User: The target is a LuxR family regulatory protein from Bacteroidota.

Target sequence: MVFGYLHEALKIKNDNLKSQVLDAQYQLEELPDSYFGLFWLYTHDYLYISRSVENILGHPYSLFEEKGVAFLQTIIPENHFENIYSSLDNQAKKIEEGPEYLNSHVFLKVDAAILNQDQIQVPVRYQGILLDARQSHPVSYLVLGSWIKLESIKSSPLYEETILKQFKRIKTAYIQDNQKRFKSLSAIRKISQRESEIIKLLAQGHSTKSISEQLHISFNTVESHRKNLLHKLEAKNTAELVYKFNQI

Starting binder sequence: MSKKLRGALFSVRQAARLGSADETLLAIVRRMDFTADEIAEALREVLRVQPDANPEVIRAIGEVARRKGVLDESLQRVVDEVLRGIERYRRR

Modelled complex:
Amino acid sequence: MVFGYLHEALKIKNDNLKSQVLDAQYQLEELPDSYFGLFWLYTHDYLYISRSVENILGHPYSLFEEKGVAFLQTIIPENHFENIYSSLDNQAKKIEEGPEYLNSHVFLKVDAAILNQDQIQVPVRYQGILLDARQSHPVSYLVLGSWIKLESIKSSPLYEETILKQFKRIKTAYIQDNQKRFKSLSAIRKISQRESEIIKLLAQGHSTKSISEQLHISFNTVESHRKNLLHKLEAKNTAELVYKFNQI
Amino acid sequence: MSKKLRGALFSVRQAARLGSADETLLAIVRRMDFTADEIAEALREVLRVQPDANPEVIRAIGEVARRKGVLDESLQRVVDEVLRGIERYRRR
């Protein structure tokens, strides 16, 4: 589902933060020769894509809405798309090593070409930042990315500065509105491999007995891991544990 | 090989690192139109890079193909082959 506003797509709850995200969206939409979108890295789902994509690429907005990032793959040289995707994936790997990296504002910048509707290659710069990680299956990363024509960057370097500024505002507001979940995300980094196996099975609705049988460990061992998980995620019971895990 | 298929295979391979190749293919085949042969090739790639793929997701890919009118006997055999491959892997 593609949303009309970033704060809806990000599910921002705090009214002041909604206003900050909306202002940042409007500042980005005022930039000529650029568009931006919010999407899931591995499932290619756009949650938001600015209407200016039609102006930049000449392709109907509905194609991006219906086909998601997969349509973009068809209009970018294969190696350019692979470079951007691999660079985003490398940033995602850093989050797996230390989820506190998600709080940084490391921006990816990659030059590429996009084939417009008239079959002309348009030189562009991609800028991207990861906002979040979905730890439930399927694991994926939430990306805020923009494309801007290189000729416009050369004419006005302030366009890049504006994009970076507004992306920082959006990410900061998103993290602030999600502080409890990001605390839980930081805590999940500290769980053991065995605890990770157990919480995933609990989230799928498996009983302690079923988990004990599947992992070939004792019932008491499963219970010990579950208690450690309750402590680490600050959950009072298994239902709350699963709820907090599914929010990550 | 079509540009759509090459892009899908790339995405499947990258997502396999996180155990998401099966769900990634499902999302892509929902959004884009592929031939039966293209879906078959992508399904074999999912099995190759993620042999512990979720069989319910593989069945869902087959169902999408059926709803789109591209599920022929050959593609059904590949769906069944992939499901059997996942089953064999899980028994190890």

Advisor: All structures and binding outcomes here are computational estimates, and none has been measured.

User: What does Glu23Asp do in the binder's second helix?

Advisor: It ranks about the same as the starting design, which remains the parent sequence. Glu23 rests against target loop residues His137 and Pro138. The shorter aspartate keeps the negative charge but reaches only Pro138, while binder Ile28 picks up contact with target His44. The extra reach of glutamate seems to matter little.

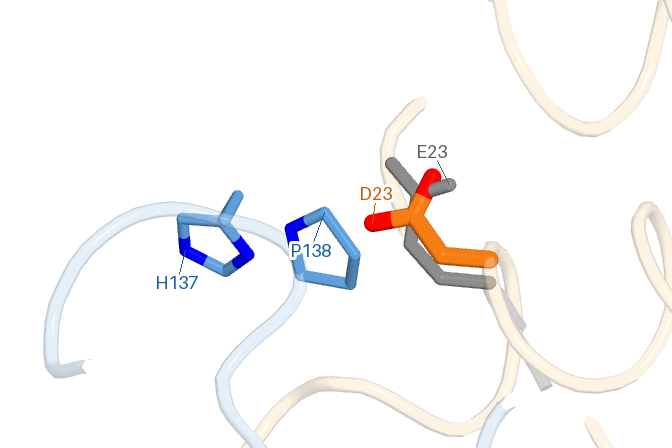
Glu23Asp is shown with the old side chain in gray, the new one in orange, and target His137 and Pro138 in blue. Dashes in these pictures mark polar contacts in a single prediction; the discussion ignores those that don't recur across predictions.

User: How does Arg31Tyr fare, farther along that helix?

Advisor: This variant is inferior by the score. Arg31 lies against target Asp45 and forms a salt bridge with it, which neutral tyrosine cannot do. The lost charge or the bulky ring may be responsible, but the variant has no reliable predicted placement, so the cause is uncertain.

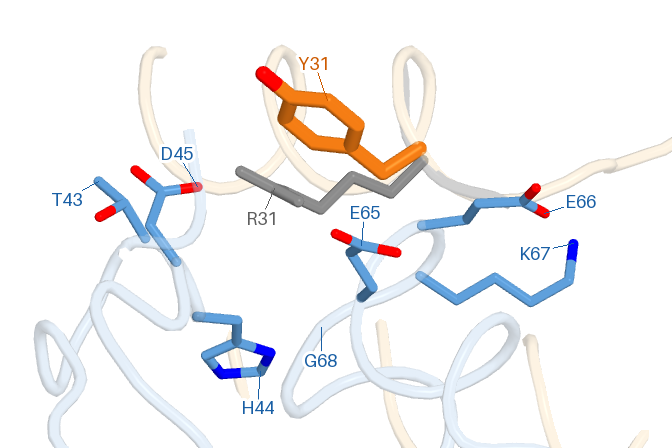
Arg31Tyr is overlaid on the parent pose near target Asp45, Glu66 and Lys67.

User: And Thr24Gln?

Advisor: Computed binding goes down. Thr24, in the binder's second helix, sits against target Tyr42. With glutamine there, the complex cannot be modelled with confidence. One possibility is that a longer polar side chain fits poorly where compact threonine meets the aromatic residue.

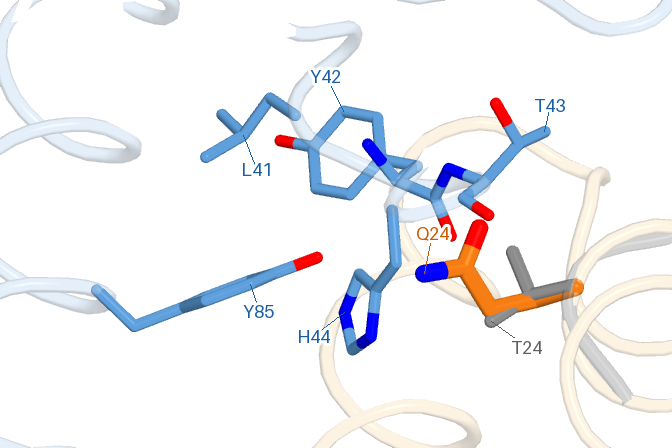
Thr24Gln is laid onto the parent pose beside target Tyr42, Thr43 and His44.

User: What about Ser20Asp?

Advisor: It ranks worse than the parent sequence. Ser20, early in the binder's second helix, hydrogen-bonds to the backbone of target Val139. Aspartate adds a charge and cannot donate a hydrogen bond as a hydroxyl can, which may not suit this close approach to the backbone. Its own contacts are unclear because the pose is uncertain.

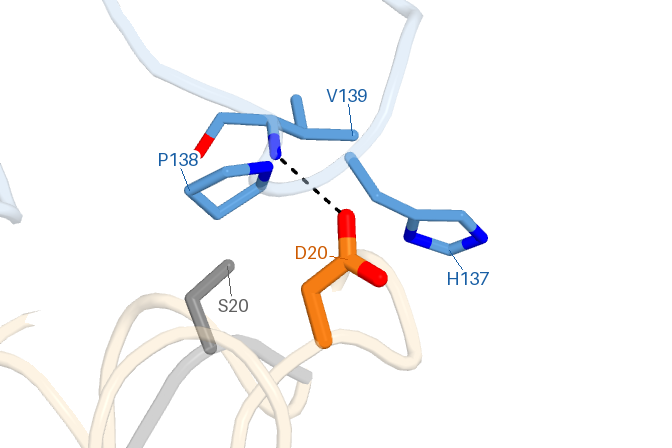
Ser20Asp appears with target His137, Pro138 and Val139.

User: What happens with Ile28Thr?

Advisor: The mutation lowers computed binding. Ile28, in the binder's second helix, has no consistent target contact in the parent sequence, and the variant gives no dependable pose, so contacts do not explain the result. A smaller, more polar residue might weaken the helix or the nonpolar packing around it.

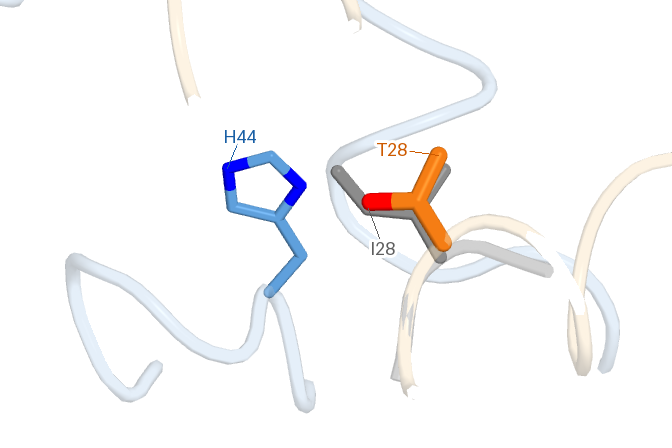
Ile28Thr is shown near target His44.

User: How does the neighboring mutation Ala27Leu compare?

Advisor: It is inferior by the score. The methyl group of binder Ala27 nestles against target Thr43, whereas the leucine variant cannot be placed with confidence. There may be too little room between this helix and the target loop for a larger side chain.

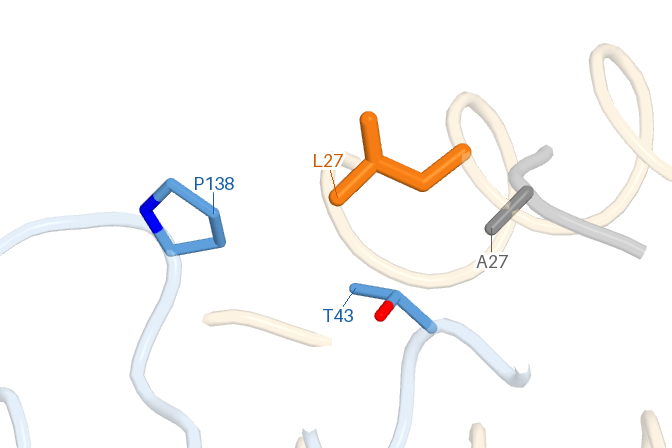
Ala27Leu is drawn with target Thr43 and Pro138.

User: Back at binder position 20, what does Ser20Trp give?

Advisor: It ranks worse. Tryptophan removes the hydroxyl that bonds to the backbone of target Val139, and no trustworthy pose emerges. Since both aspartate and tryptophan fall behind serine, the position appears to favor a small, neutral hydrogen-bonding group.

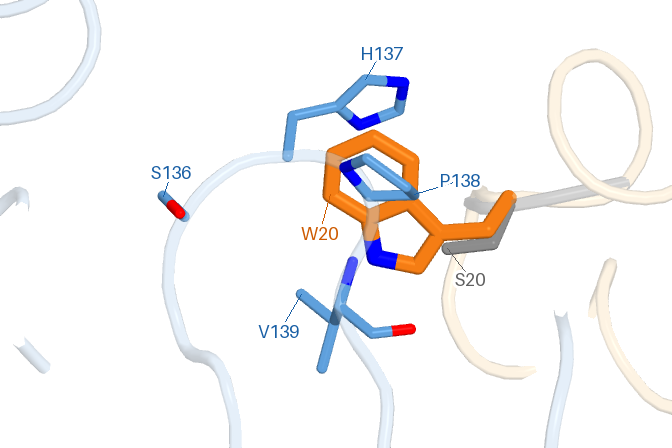
Ser20Trp is superimposed on the parent pose beside target Ser136 through Val139.

User: What about Phe10Trp, in the binder's first helix?

Advisor: This variant ranks far better and becomes the parent sequence. Phe10 leans only on target Tyr85. Tryptophan keeps that contact, extends to target Leu41, Tyr42 and Leu88, and hydrogen-bonds to target Asp89. Its larger ring probably fills a hydrophobic space between the target's loop and helix more completely, while supplying an NH group that phenylalanine lacks.

The surroundings adjust too. Binder Lys3 and Arg6 gain contact with target Phe81, while binder Ala15 loses its packing against target Tyr42 and binder Arg17 its hydrogen bond to that residue.

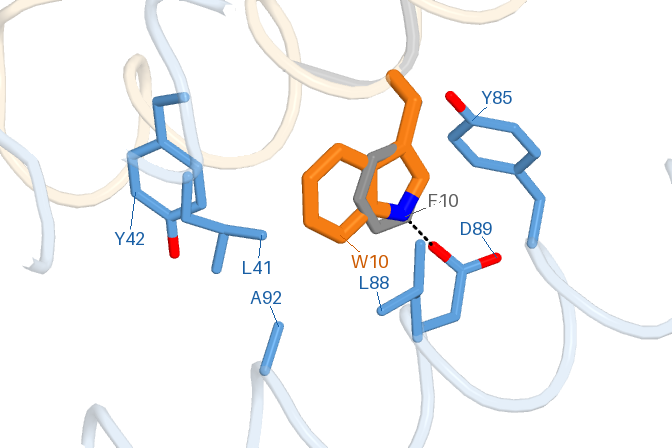
Phe10Trp is shown with the old binder laid onto the new pose, among target Leu41, Tyr42, Tyr85, Leu88 and Asp89.

User: With Trp10 carried forward, how does Ile28Glu do?

Advisor: Computed binding goes down sharply. In this parent sequence, binder Ile28 lies against target Thr43 and His44, while the glutamate variant has no convincing placement. Partly burying a charge could be costly. Together with the threonine result, this suggests a need for a hydrophobic side chain, whether for the interface or the binder's own fold.

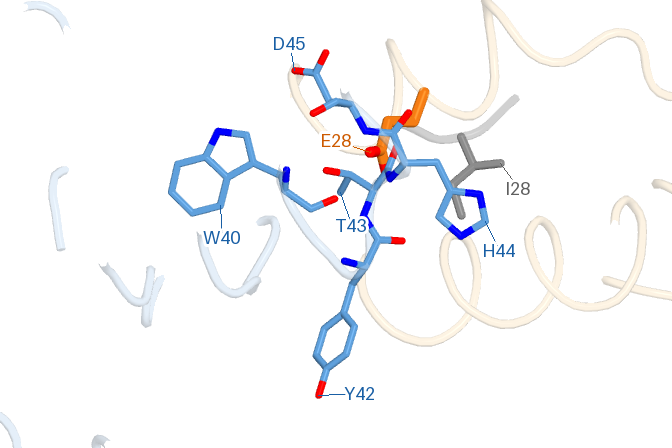
Ile28Glu is overlaid on the parent pose near target Thr43, His44 and Asp45.

User: And Arg6Met in the first helix?

Advisor: It is far inferior by the score. Binder Arg6 forms salt bridges with target Glu78 and Glu82 and rests on target Phe81. Methionine only packs against Glu78, and binder Trp10 also loses touch with target Leu88. Methionine is long and flexible but uncharged, so this acidic stretch of target helix likely favors a positive partner.

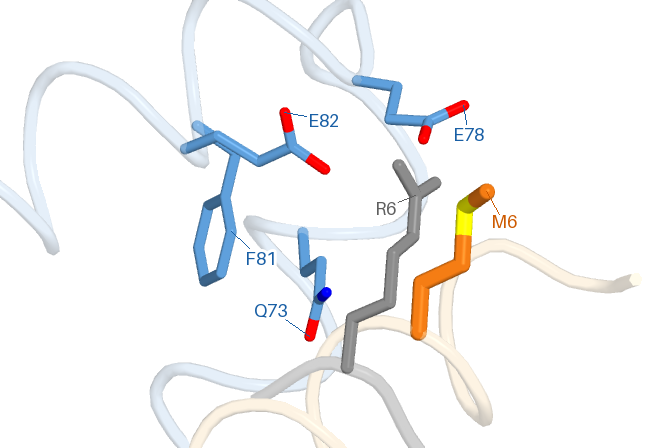
Arg6Met appears beside target Glu78, Phe81 and Glu82.

User: What is the outcome of Gly7Ile?

Advisor: The variant ranks far worse. Gly7, in the binder's first helix, only grazes target His44, Gln73, Phe81 and Tyr85. Isoleucine makes fuller contact with Gln73 and Phe81, but binder Lys3 and Arg6 both lose Phe81, and binder Trp10 loses target Leu41. The added side chain seems to get in the way of its neighbors' packing.

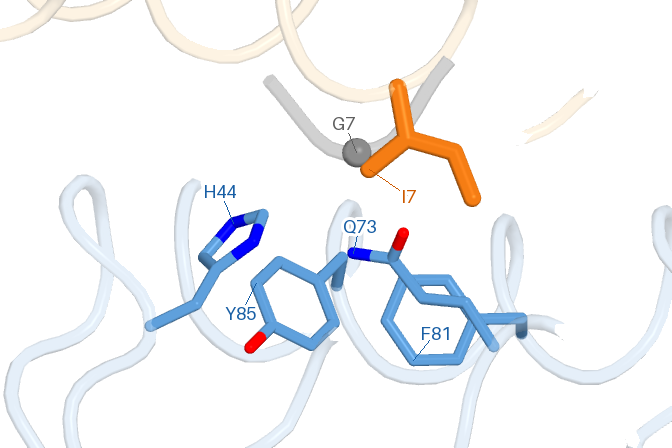
Gly7Ile is shown among target His44, Gln73, Phe81 and Tyr85.

User: How about the charge reversal Glu23Lys?

Advisor: Computed binding falls. Lysine lies against target His137 and Pro138 just as glutamate does, so local contacts do not explain the drop. Farther away, binder Lys3 and Arg6 lose target Phe81, and binder Trp10 loses target Leu88. Since aspartate is tolerated in the starting design, an acidic residue may suit this position better than a basic one.

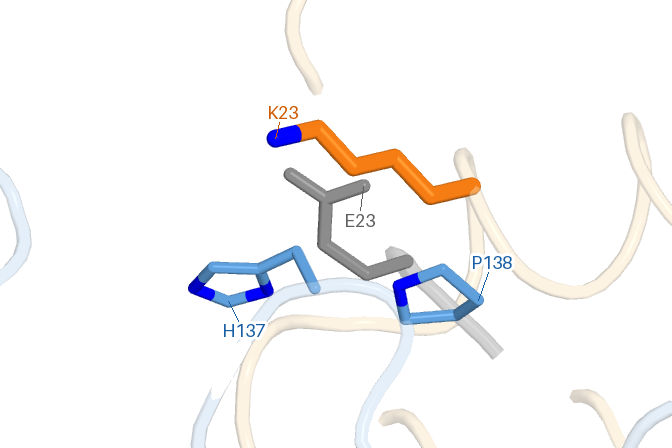
Glu23Lys is drawn next to target His137 and Pro138.

User: What does Ser11Thr do?

Advisor: It ranks far below the parent sequence. Ser11, in the binder's first helix, tucks against target Tyr42 and hydrogen-bonds to its backbone and to target His44. Threonine retains a hydroxyl, yet the prediction no longer settles on a reliable pose. Its extra methyl group may crowd the loop or turn the hydroxyl away from its partners.

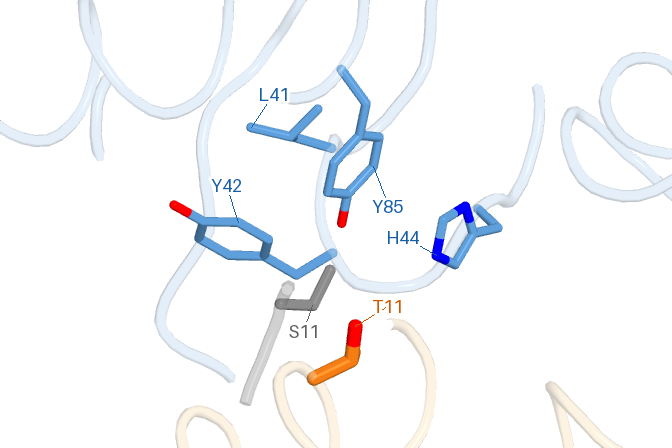
Ser11Thr appears with target Leu41, Tyr42, His44 and Tyr85.

User: And Met32Ala, in the loop after the binder's second helix?

Advisor: This variant is superior by the score and becomes the parent sequence, with Trp10 retained. Met32 presses against target His44 and Ala70, whereas alanine just brushes Ala70. Binder Lys4 now meets target Ala70 and Thr74, and binder Arg31 trades its salt bridge with target Asp45 for contact with target Lys67. Binder Gln14 also loses a hydrogen bond to target Asp89. Removing bulk may let this edge of the binder settle more comfortably, outweighing the lost polar contacts.

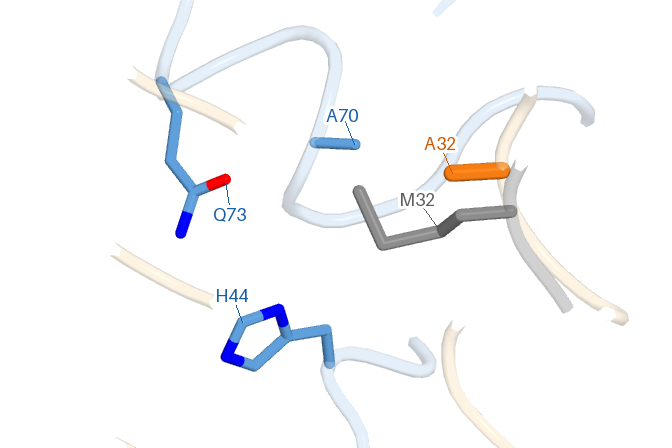
Met32Ala is shown near target His44, Ala70 and Gln73.

User: On that parent sequence, how does Gly7Trp fare?

Advisor: It ranks worse. Where glycine hardly reaches the target, tryptophan lies against target Gln73, Phe81, Glu82 and Tyr85. However, binder Lys3 loses both Phe81 and its hydrogen bond to the backbone of target Ile76, and binder Lys4 loses target Ala70. The ring apparently gains its contacts at the expense of the start of the helix.

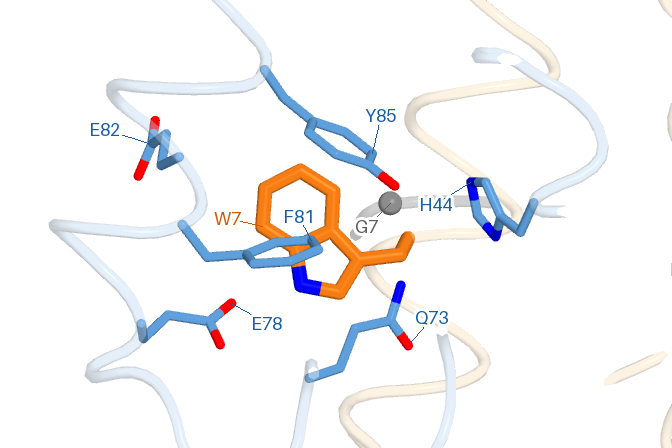
Gly7Trp is drawn among target Gln73, Phe81, Glu82 and Tyr85.

User: What happens with Trp10Tyr?

Advisor: Computed binding drops steeply. In the parent sequence, binder Trp10 spans target Leu41, Tyr42, Tyr85 and Leu88. Tyrosine keeps only Tyr85, much like the original phenylalanine. Being aromatic seems insufficient here, and the breadth of tryptophan's fused rings is probably what matters.

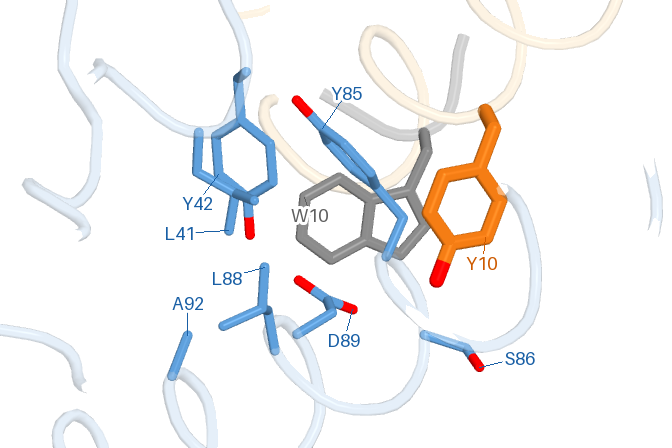
Trp10Tyr appears with target Leu41, Tyr42, Tyr85 and Leu88.

User: How does Gly7Phe compare with the parent sequence?

Advisor: It is inferior by the score. Phenylalanine replaces glycine's glancing contacts with packing against target His44, Val69, Gln73, Phe81 and Tyr85. Binder Lys3 gains a hydrogen bond from its backbone to target Gln73 but loses target Ile76 and Phe81, and binder Lys4 loses target Ala70. Isoleucine, tryptophan and phenylalanine all disturb neighboring contacts, which suggests that bulk here costs more than it contributes.

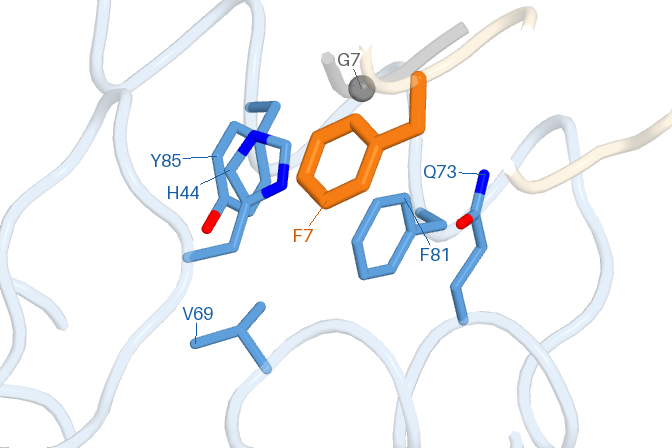
Gly7Phe is shown among target His44, Val69, Gln73, Phe81 and Tyr85.

User: What about Arg17His?

Advisor: The variant ranks far worse. Arg17, near the end of the binder's first helix, lies along target Glu96 and forms a salt bridge with it. Histidine is shorter and mostly neutral, so it probably cannot maintain that pairing, though its pose is too uncertain to show this.

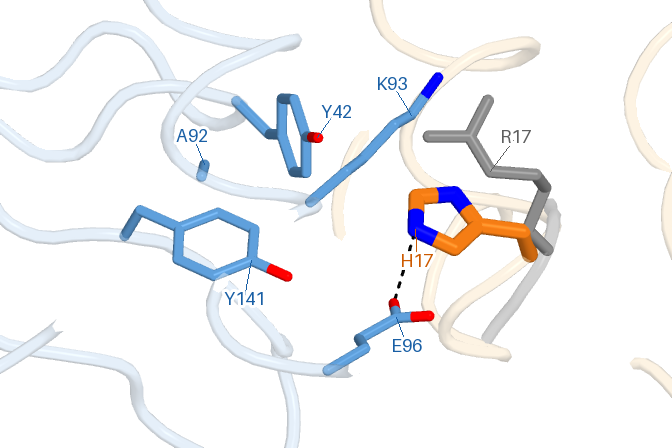
Arg17His is drawn near target Tyr42, Lys93 and Glu96.

User: Which design ranks best overall?

Advisor: The one carrying Phe10Trp and Met32Ala ranks best. It is far superior to the starting design by the score, and its interface is predicted with confidence.

Final binder sequence: MSKKLRGALWSVRQAARLGSADETLLAIVRRADFTADEIAEALREVLRVQPDANPEVIRAIGEVARRKGVLDESLQRVVDEVLRGIERYRRR

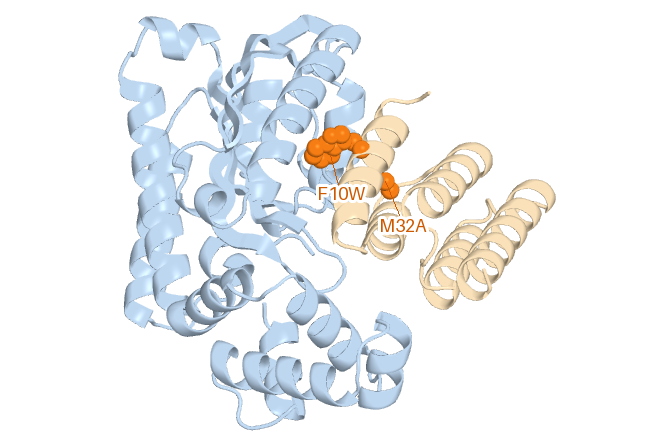
The whole final complex shows the target in pale blue and the binder in pale orange, with binder Trp10 and Ala32 as orange spheres.

User: What does this target want from a binder?

Advisor: The predictions favor a first helix anchored by tryptophan at position 10, reaching from target Leu41 and Tyr42 to Tyr85 and Leu88, where phenylalanine and tyrosine fall short. Beside it, they favor serine at 11 for hydrogen bonds to target His44 and the backbone of Tyr42, with even threonine poorly tolerated. Long, positive side chains flank this center: binder Arg6 pairs with target Glu78 and Glu82, and binder Arg17 with target Glu96.

Along the binder's second helix, the favored residues are mostly compact: Ser20 at the backbone of target Val139, Thr24 against target Tyr42, and Ala27 against target Thr43. Hydrophobic isoleucine is preferred to polar or charged replacements at binder position 28, an acidic residue to lysine at 23, and arginine to tyrosine at 31.

The predictions also favor leaving room, with glycine at binder position 7 and alanine at 32. They argue against removing the charges at 6 and 17, and against adding bulk where the binder already sits close to the target, even when the larger side chain makes more contacts of its own.